Target, a TIGR01741 family protein from Staphylococcus (possibly one domain of it): MTFEEKLSQMYNKIASEISGMIPVEWEQVFTIAYVTDQAGEVIFNYTKPGSDELNYYSDIPKDCNVSKDIFKNSWYKVYRMFEELRETFKEEELEPWTSCEFDFTRDGKLNVSFDYIDWVNSEFG

Starting nanobody (VHH): EVQLVESGGGLVQAGGSLRLSCVASGIDIEDYIMAWYRQPPGNERDWVATIIGGNTHYADSVKGRFTVSRDNAKNTLYLQMNSLEPEDTATYYCWDFVNKIWGQGTLVTVSS

Modelled complex:
């Protein structure tokens, strides 16, 4: 399996898992993952069809009557998927990214980009 | 290599039904985000439906009439089209979302 094929599988799994965490109709999902060897964060926000209003992932348990424990377990699974994606870069001897922008739309458009800013060694990291 | 082959298009009368198939090779569609698009004669490709994980999404123009599904054992994506209208006349394409790969298309003609 090539690096590109492995990335393709991982991108599909990440998008599918995030989609499963949003229990209402959505049009666009905007995701940012910050991952290092020691710490990380995943944030995703979505729009509903016909609206530009952002709905924050952290509000889903309250707004959609979803168990906080179930939601947290799903979030951790997504975080681990981004960790695995970053490990795939290391296994290919590529510089490991520090953030990944992962945006997709219900009509099948995906944008994935990586940034290499060293936020861990910054004043606040 | 990823290949997508659509089939099941044809001529159907308005009010009729048709089921399209998209057979995939080189990927396992169970884990893949897949979509249907259509291109009416002389127009751009328009999004029709998406299946992502266990979720489905539909363009407003087809919601309630079309159903996207997949058969993982046959590695096949389906589009069930009911209550067809002449405006549904188009070449229908399946789309591999992540790999950005189109099938070759299957023509659906809906006569009045």
């Amino acid at each position: 399996m090539t690096f590109e094929e492995k990335l393709s599988q991982m991108y599909n799994k990440i998008a599918s898992e995030i989609s499963g965490m949003i229990p209402v109709e959505w049009e666009q999902v905007f995701t940012i993952a910050y991952v290092t060897d020691q710490a990380g964060e995943v944030i995703f926000n979505y729009t509903k069809p016909g609206s530009d209003e952002l709905n924050y992932y952290s509000d889903i348990p309250k707004d959609c009557n979803v168990s906080k424990d179930i939601f947290k377990n799903s979030w951790y699974k997504v975080y681990r998927m981004f960790e695995e994606l970053r490990e795939t870069f290391k296994e290919e001897e590529l510089e490991p990214w520090t953030s990944c922008e992962f945006d997709f739309t219900r009509d099948g458009k995906l944008n994935v980009s990586f940034d290499y800013i060293d936020w861990v060694n910054s004043e606040f990291g | 290599e990823v290949q997508l082959v659509e089939s099941g298009g044809g001529l159907v009368q308005a009010g009729g039904s048709l089921r399209l198939s998209c057979v995939a090779s080189g990927i396992d569609i169970e884990d893949y985000i897949m979509a249907w698009y259509r291109q009416p004669p002389g127009n751009e490709r328009d999004w029709v439906a998406t299946i992502i994980g266990g979720n489905t999404h539909y363009a407003d123009s087809v919601k309630g009439r079309f159903t996207v599904s997949r058969d993982n054992a046959k590695n096949t994506l389906y589009l069930q089209m009911n209550s067809l209208e002449p405006e549904d006349t188009a070449t229908y394409y399946c789309w591999d979302f992540v790999n950005k790969i189109w099938g070759q298309g299957t023509l659906v003609t809906v006569s009045s």

The site comprised a helical face of the target (E5, S8, Y11, N12, A15, S16, S19), strand residues F104 and G108 to N111, and loop residues E25, W26, R106 and D107. The binder's CDR1 lay against target N12, CDR2 reached from the helix to W26 and R106, and CDR3 bridged helix and strand. Binder framework residues Y37 and W47 met the R106–D107 loop. All structures and binding outcomes here were computed, not measured. Numbering is sequential along each chain rather than by an antibody scheme, and every swap is in the binder. Each design was built on, and compared with, the running best, initially the starting nanobody.

The first design was I33S+W95Q. In CDR1, I33 had rested against target N12 and hydrogen-bonded to it through its own backbone; in CDR3, W95 had bonded to the backbone of target G108. Predicted affinity was essentially unchanged, and the swaps were not kept. S33 retained the backbone bond and added another to N12, while Q95 only grazed G108. A gain at one position may have offset a loss at the other.

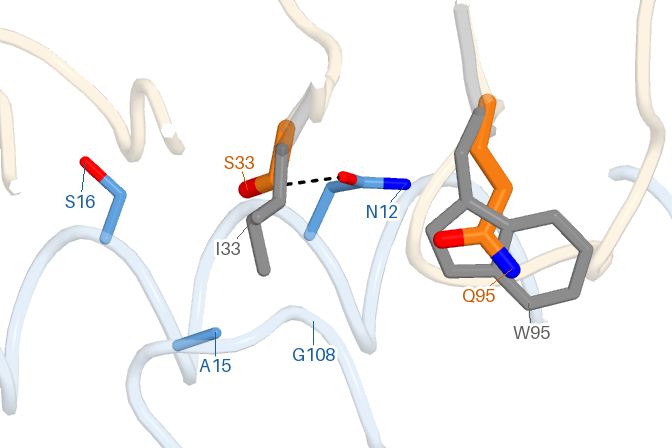
I33S+W95Q near target N12, A15, S16 and G108, with old side chains gray, new ones orange and target residues blue. These views use one predicted model apiece and draw its polar contacts as dashes; the text follows the consensus of the predictions, so the two can differ.

Y58Q+V98I changed a CDR2 tyrosine that brushed target R106 and a CDR3 valine seated among target S8, Y11, N12 and L110. Predicted affinity fell sharply. The complex could not be modelled reliably, leaving no contacts to interpret. Isoleucine's extra carbon may have crowded the space between helix and strand, although Y58Q could also have been responsible.

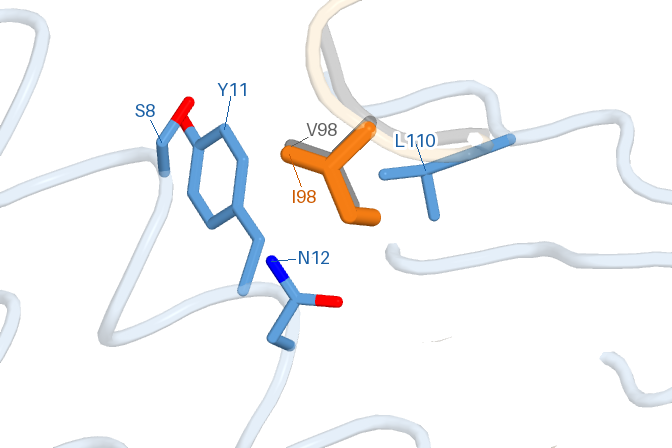
V98I with target S8, Y11, N12 and L110.

In I52T+F97L, the CDR2 isoleucine had contacted target A15, S16, S19, W26 and F104, and the CDR3 phenylalanine had covered target F104, G108, K109 and L110. The pair was predicted to be harmful. T52 reached only S19, and L97 exchanged F104 for N12. CDR1 gained helix contacts, but binder N55 and N99 lost their hydrogen bonds to target S19 and S8. Shrinking I52 to a polar residue plausibly left a largely hydrophobic patch uncovered.

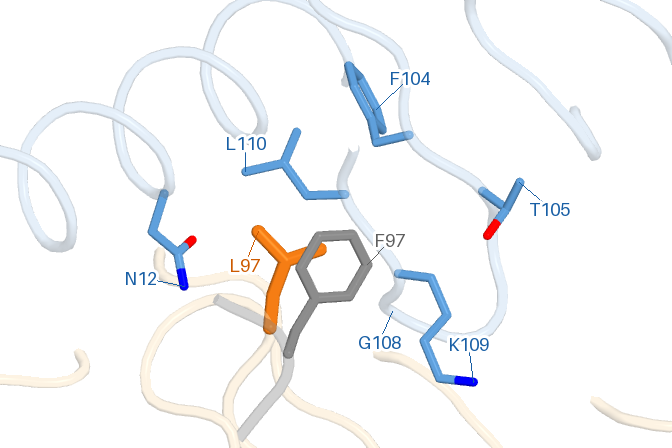
F97L with target N12, F104, G108, K109 and L110.

I33L+F97Y again altered the residues lying against target N12 and over the F104 to L110 stretch. It was predicted to be harmless but no improvement, and was set aside. L33 kept its N12 contacts and reached target A15, which binder I52 no longer touched. Y97 shifted toward target D107 and bonded to the backbone at R106 and G108, apparently trading hydrophobic contact for polar contact.

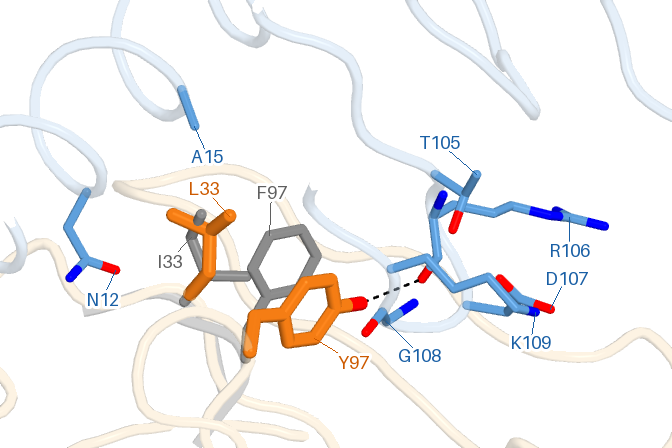
F97Y+I33L with target N12, A15 and T105 to K109.

G53Y+N99G replaced a CDR2 glycine that skimmed target S16 and a CDR3 asparagine hydrogen-bonded to target S8. The design was far inferior by the score and gave no dependable binding geometry. A tyrosine might not fit so near the helix, while glycine at 99 would remove the side-chain bond and could loosen CDR3.

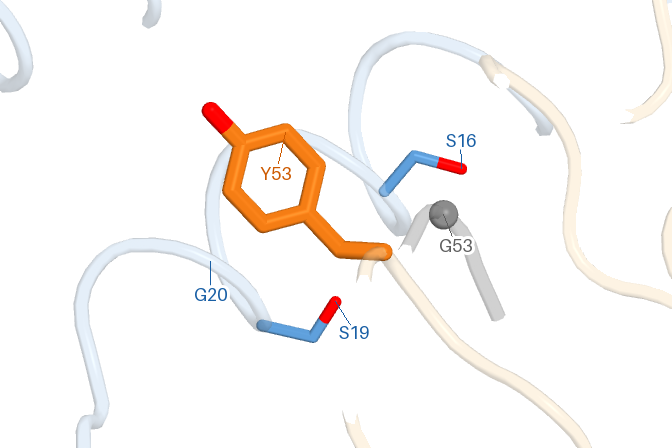
G53Y with target S16, S19 and G20.

I52Q+N99S involved the isoleucine between the target's helix and its aromatic W26 and F104, together with the asparagine bonded to target S8. Predicted affinity decreased greatly, and the binder's placement was uncertain. A polar amide seems a poor match for that patch, and serine may be too short to stand in for asparagine.

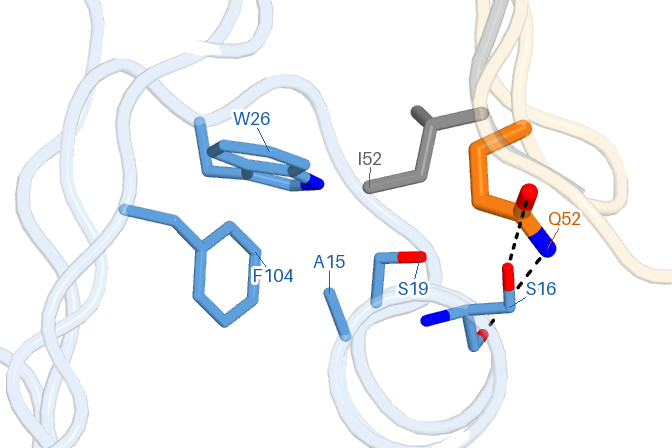
I52Q with target A15, S16, S19, W26 and F104.

G54D+K100Q changed a CDR2 glycine with no persistent target contact and a CDR3 lysine in slight contact with target L110. The swaps were expected to reduce affinity. Neither new residue engaged the target consistently, so the contacts offered little explanation. Both made the binder more negative, which might be unfavorable against this acidic protein.

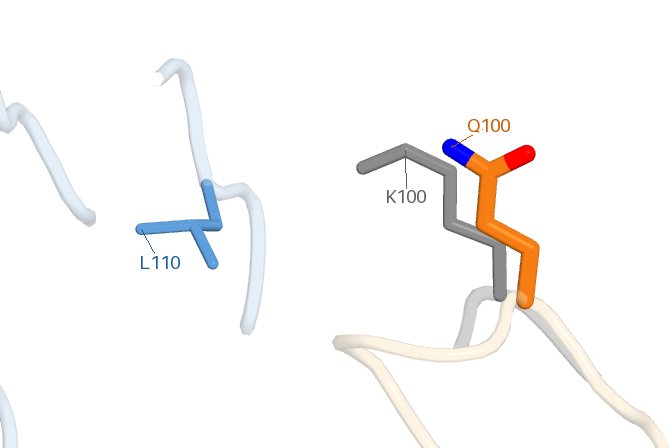
K100Q with target L110.

I52F+V98F put aromatic rings in place of the isoleucine beside target A15, W26 and F104 and the valine beside target Y11 and L110. Predicted affinity fell steeply. No trustworthy complex emerged. Although both sites were partly hydrophobic, one or both probably lacked room for a ring.

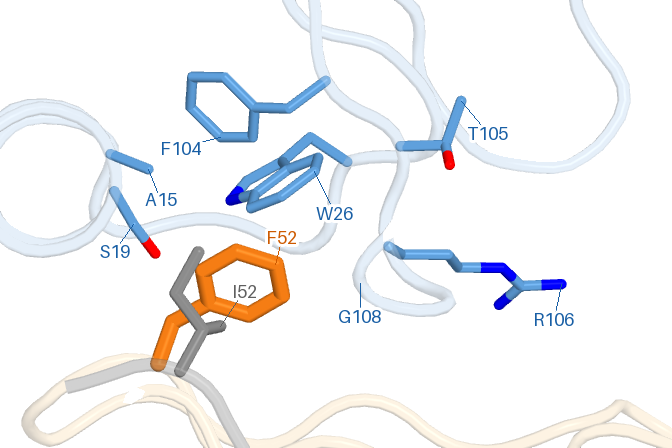
I52F with target A15, S19, W26, F104 and R106.

D31S+I33V was confined to CDR1, where D31 had lightly touched target N12 and S16, and I33 had lain against and bonded to N12. Predicted affinity rose, and this became the running best. S31 made glancing contact with target N12, K13 and S16, while V33 kept the backbone bond with less side-chain contact. The contacts did not explain the gain, though removing a negative charge may have helped.

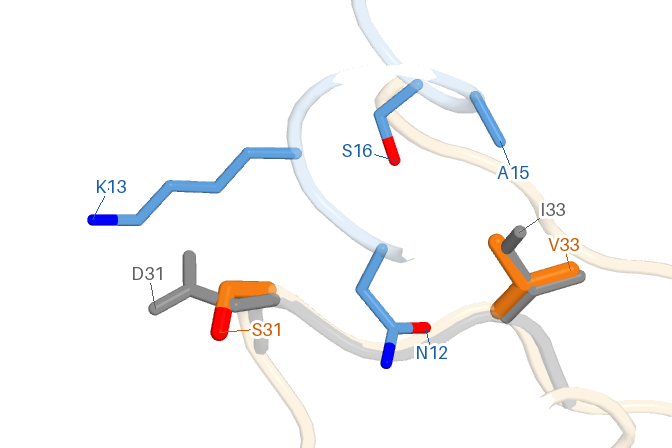
I33V+D31S with target N12, K13, A15 and S16.

Y32T+Y58W followed. In the running best, Y32 of CDR1 had bonded to target S8 and leaned against Q9 and N12, while Y58 had only grazed target R106. The pair was expected to enhance affinity and was carried forward. T32 merely brushed N12, and W58 remained marginal to R106. Binder I52 also lost target S16, and binder N55 lost its bonds to target S19. The contacts thus gave no reason for the improvement, but suggested that these interactions were dispensable.

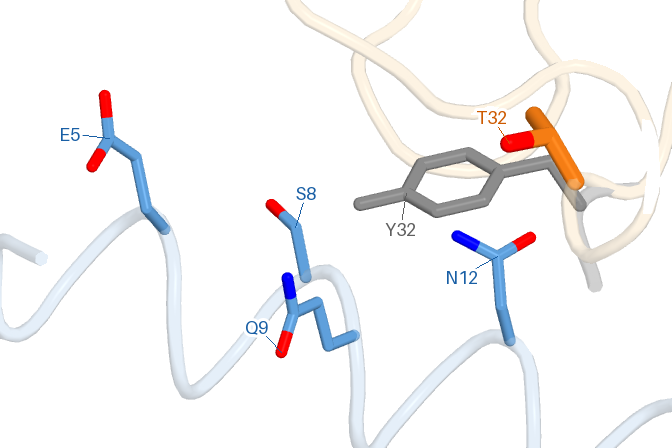
Y32T with target E5, S8, Q9 and N12.

I52F+V98F was then applied to the updated binder, in which I52 contacted target A15, S19, W26 and F104, and V98 still met target S8, Y11, N12 and L110. It was again predicted to be very harmful, with no reliable docking. The intervening swaps had apparently not made room for both rings.

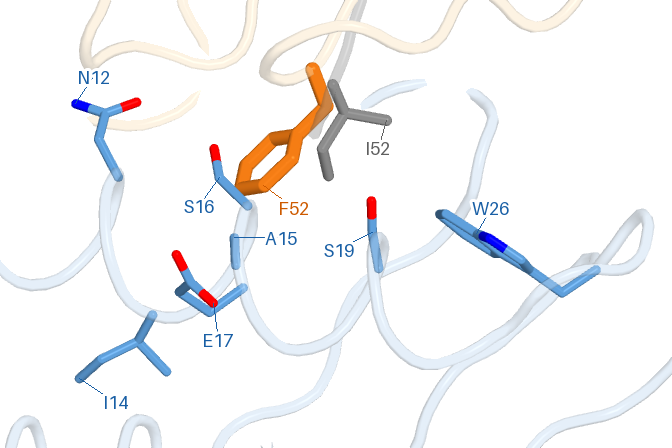
I52F superimposed on the earlier design's pose, with target N12, A15, S16, S19 and W26.

S31N+V33Y changed the serine that brushed target N12 and the valine whose backbone bonded to it. Predicted affinity decreased sharply, and the arrangement of the complex was unresolved. Serine, leucine, isoleucine and valine had all been accommodated at 33, so tyrosine may have exceeded the available space. A contribution from S31N could not be excluded.

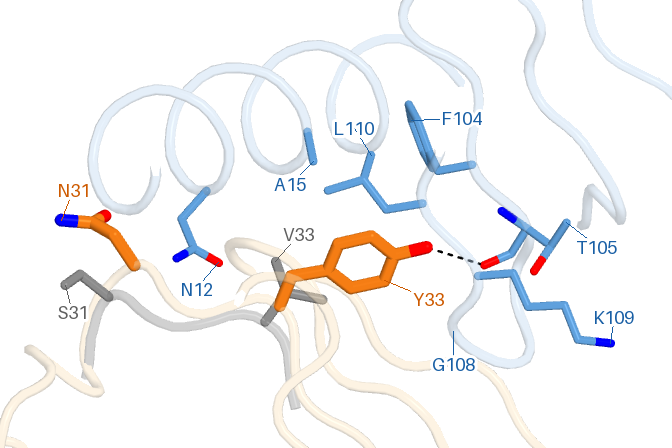
V33Y+S31N with target N12, A15, F104, G108 and L110.

In T32I+T50L, the CDR1 threonine had slightly touched target N12, and the CDR2 threonine had hydrogen-bonded to the backbone of target R106. The result was far inferior by the score, without a credible binding mode. Leucine has no hydroxyl to offer that backbone and is bulkier, either of which could have disturbed the fit to the loop.

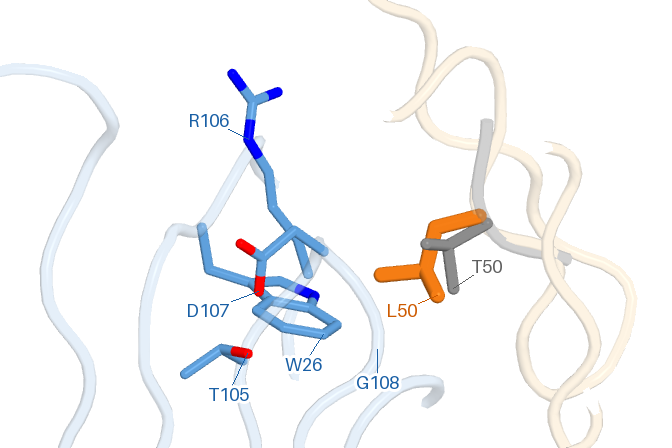
T50L superimposed on the earlier design's pose, with target W26 and T105 to G108.

S31R+G53L enlarged two residues that skimmed the target helix, S31 at N12 and G53 at S16 and S19. This was expected to reduce affinity greatly. The model could not place the binder with confidence. Either long side chain might have held the binder away from the helix.

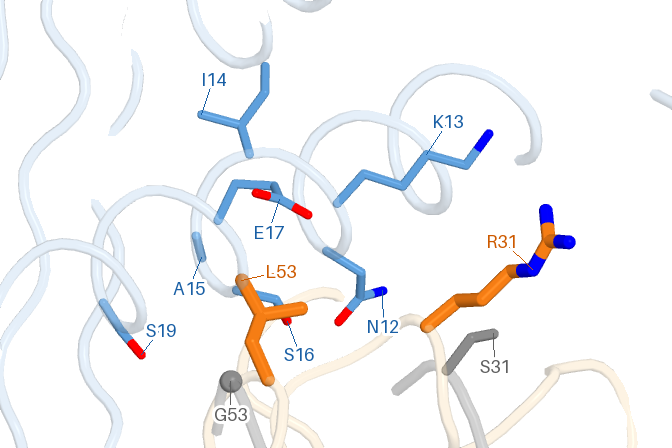
S31R+G53L superimposed on the earlier design's pose, with target N12 to E17 and S19.

I52L+H57R altered CDR2, where I52 lay against target A15, S19, W26 and F104, and H57 against W26. Predicted affinity fell a long way, and no well-defined complex was obtained. Leucine's different branching may have fitted the patch poorly, or arginine may have been repelled by nearby target R106.

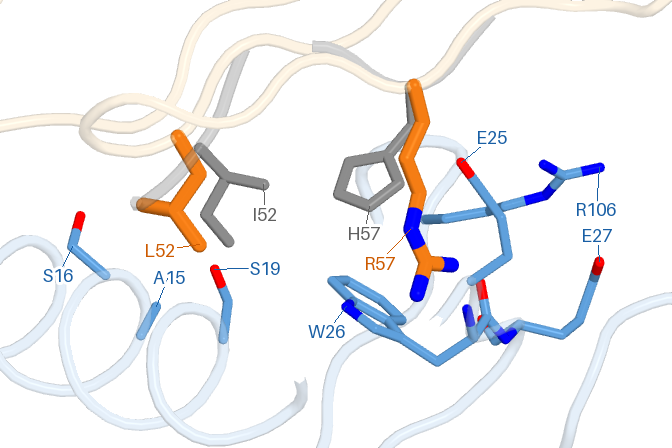
I52L+H57R superimposed on the earlier design's pose, with target A15, S19, E25, W26 and R106.

T32I+G53E replaced the threonine at the edge of target N12 and the glycine close to target S16 and S19. It was predicted to be strongly harmful and yielded no dependable structure. Glutamate would bring bulk and charge against the helix, consistent with little room at 53. However, T32I had also been present in another large loss, so the cause remained ambiguous.

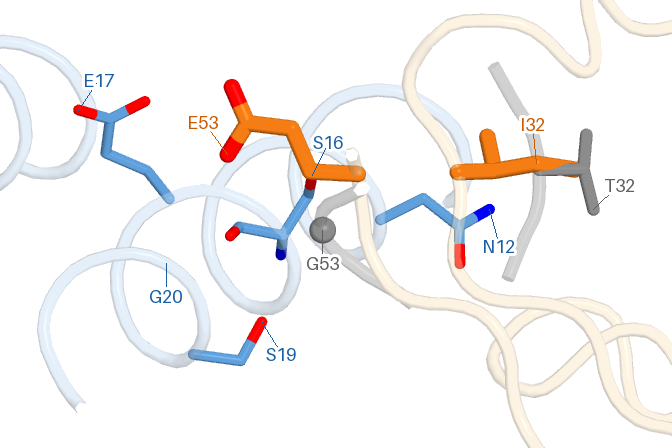
G53E+T32I with target N12, S16, E17, S19 and G20.

F97V+V98A shortened adjacent CDR3 side chains, which had covered target F104, G108, K109 and L110 and target S8, Y11, N12 and L110, respectively. Predicted affinity increased, and the design became the running best. V97 kept G108 and K109, and A98 kept only S8. Elsewhere, binder T50 gained a hydrogen bond to the target's G108 backbone, and the backbone of binder W58 bonded to target R106, while binder W47 lost a bond to the R106 backbone. A slimmer CDR3 may have let the binder settle more closely onto this loop.

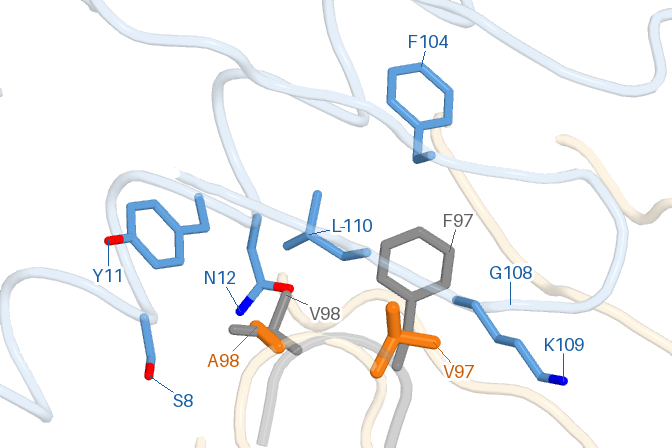
F97V+V98A with target S8, Y11, N12, F104 and G108 to L110.

A35V+G53T added branched side chains at a CDR1 alanine that grazed target G108 and the glycine near target S16 and S19. Predicted affinity fell sharply, with no reliable placement of the binder. Light contact at these small residues may have reflected a close approach with no space to spare.

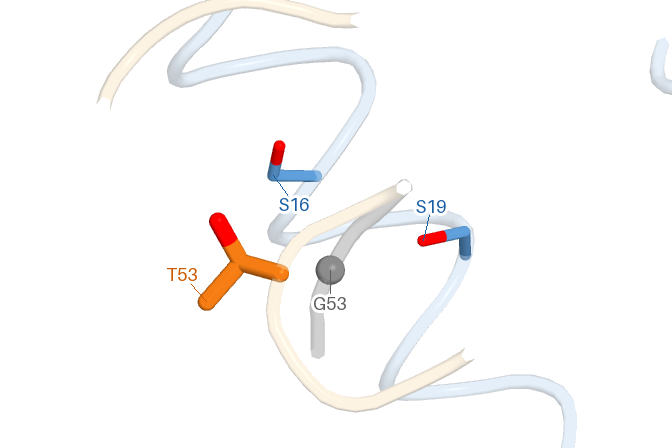
G53T superimposed on the earlier design's pose, with target S16 and S19.

W95H+K100F changed two CDR3 residues that bonded to the target's backbone, W95 at G108 and K100 at L110. The design was much inferior by the score, and its binding geometry was uncertain. Because losing the W95 bond had been tolerated in I33S+W95Q, replacing the flexible, charged lysine was a plausible cause, although neither swap was tested alone.

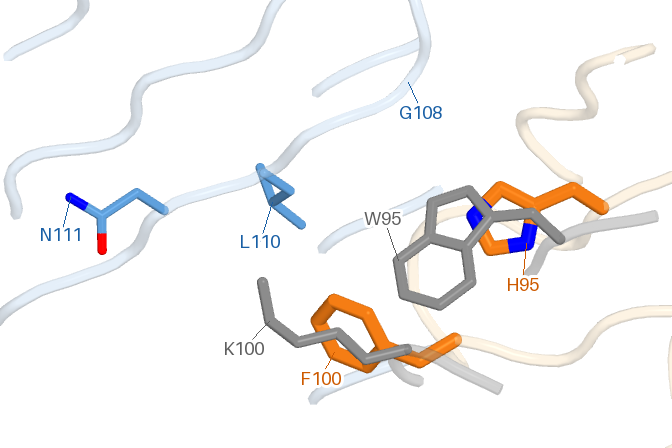
K100F+W95H with target G108, L110 and N111.

The best design overall carried D31S+Y32T+I33V+Y58W+F97V+V98A. It was far superior to the starting nanobody by the score, and its interface was predicted with confidence.

Final sequence: EVQLVESGGGLVQAGGSLRLSCVASGIDIESTVMAWYRQPPGNERDWVATIIGGNTHWADSVKGRFTVSRDNAKNTLYLQMNSLEPEDTATYYCWDVANKIWGQGTLVTVSS

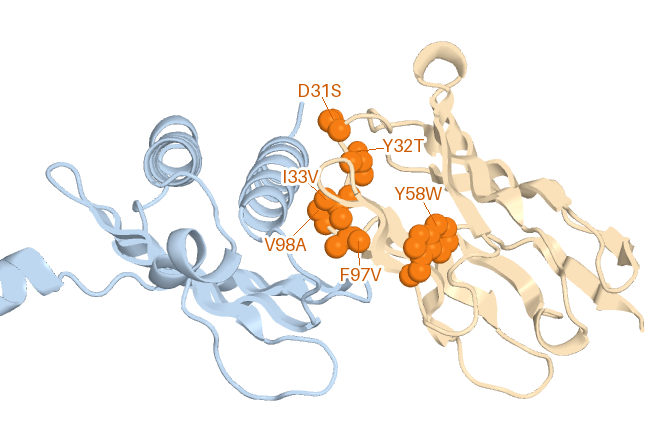
The whole final complex, with the target pale blue, the binder pale orange and side chains that differ from the start as orange spheres.

The predictions favored a compact binder surface hydrogen-bonded to the target's exposed backbone. In the best design, binder Y37, T50, W95 and K100 bonded to the backbone between target R106 and L110, while the W58 backbone bonded to R106 and W47 lay against R106 and D107. On the target helix, the binder's V33 backbone held N12 and its N99 held S8. Isoleucine at binder 52 covered target A15, S19 and F104, with H57 against W26, and every design replacing that isoleucine lowered predicted affinity. Small side chains were favored at binder 31, 32, 33, 97 and 98, as was retaining glycine at 53.

The changes to avoid, by these predictions, were added bulk at 31, 35, 53 or 98, an aromatic ring at 33 or 52, and loss of the polar side chains at 50, 99 or 100. Since all swaps came in pairs, these single-position preferences remain inferences. Overall, predicted affinity appeared to depend more on a close fit than on the extent of side-chain contact.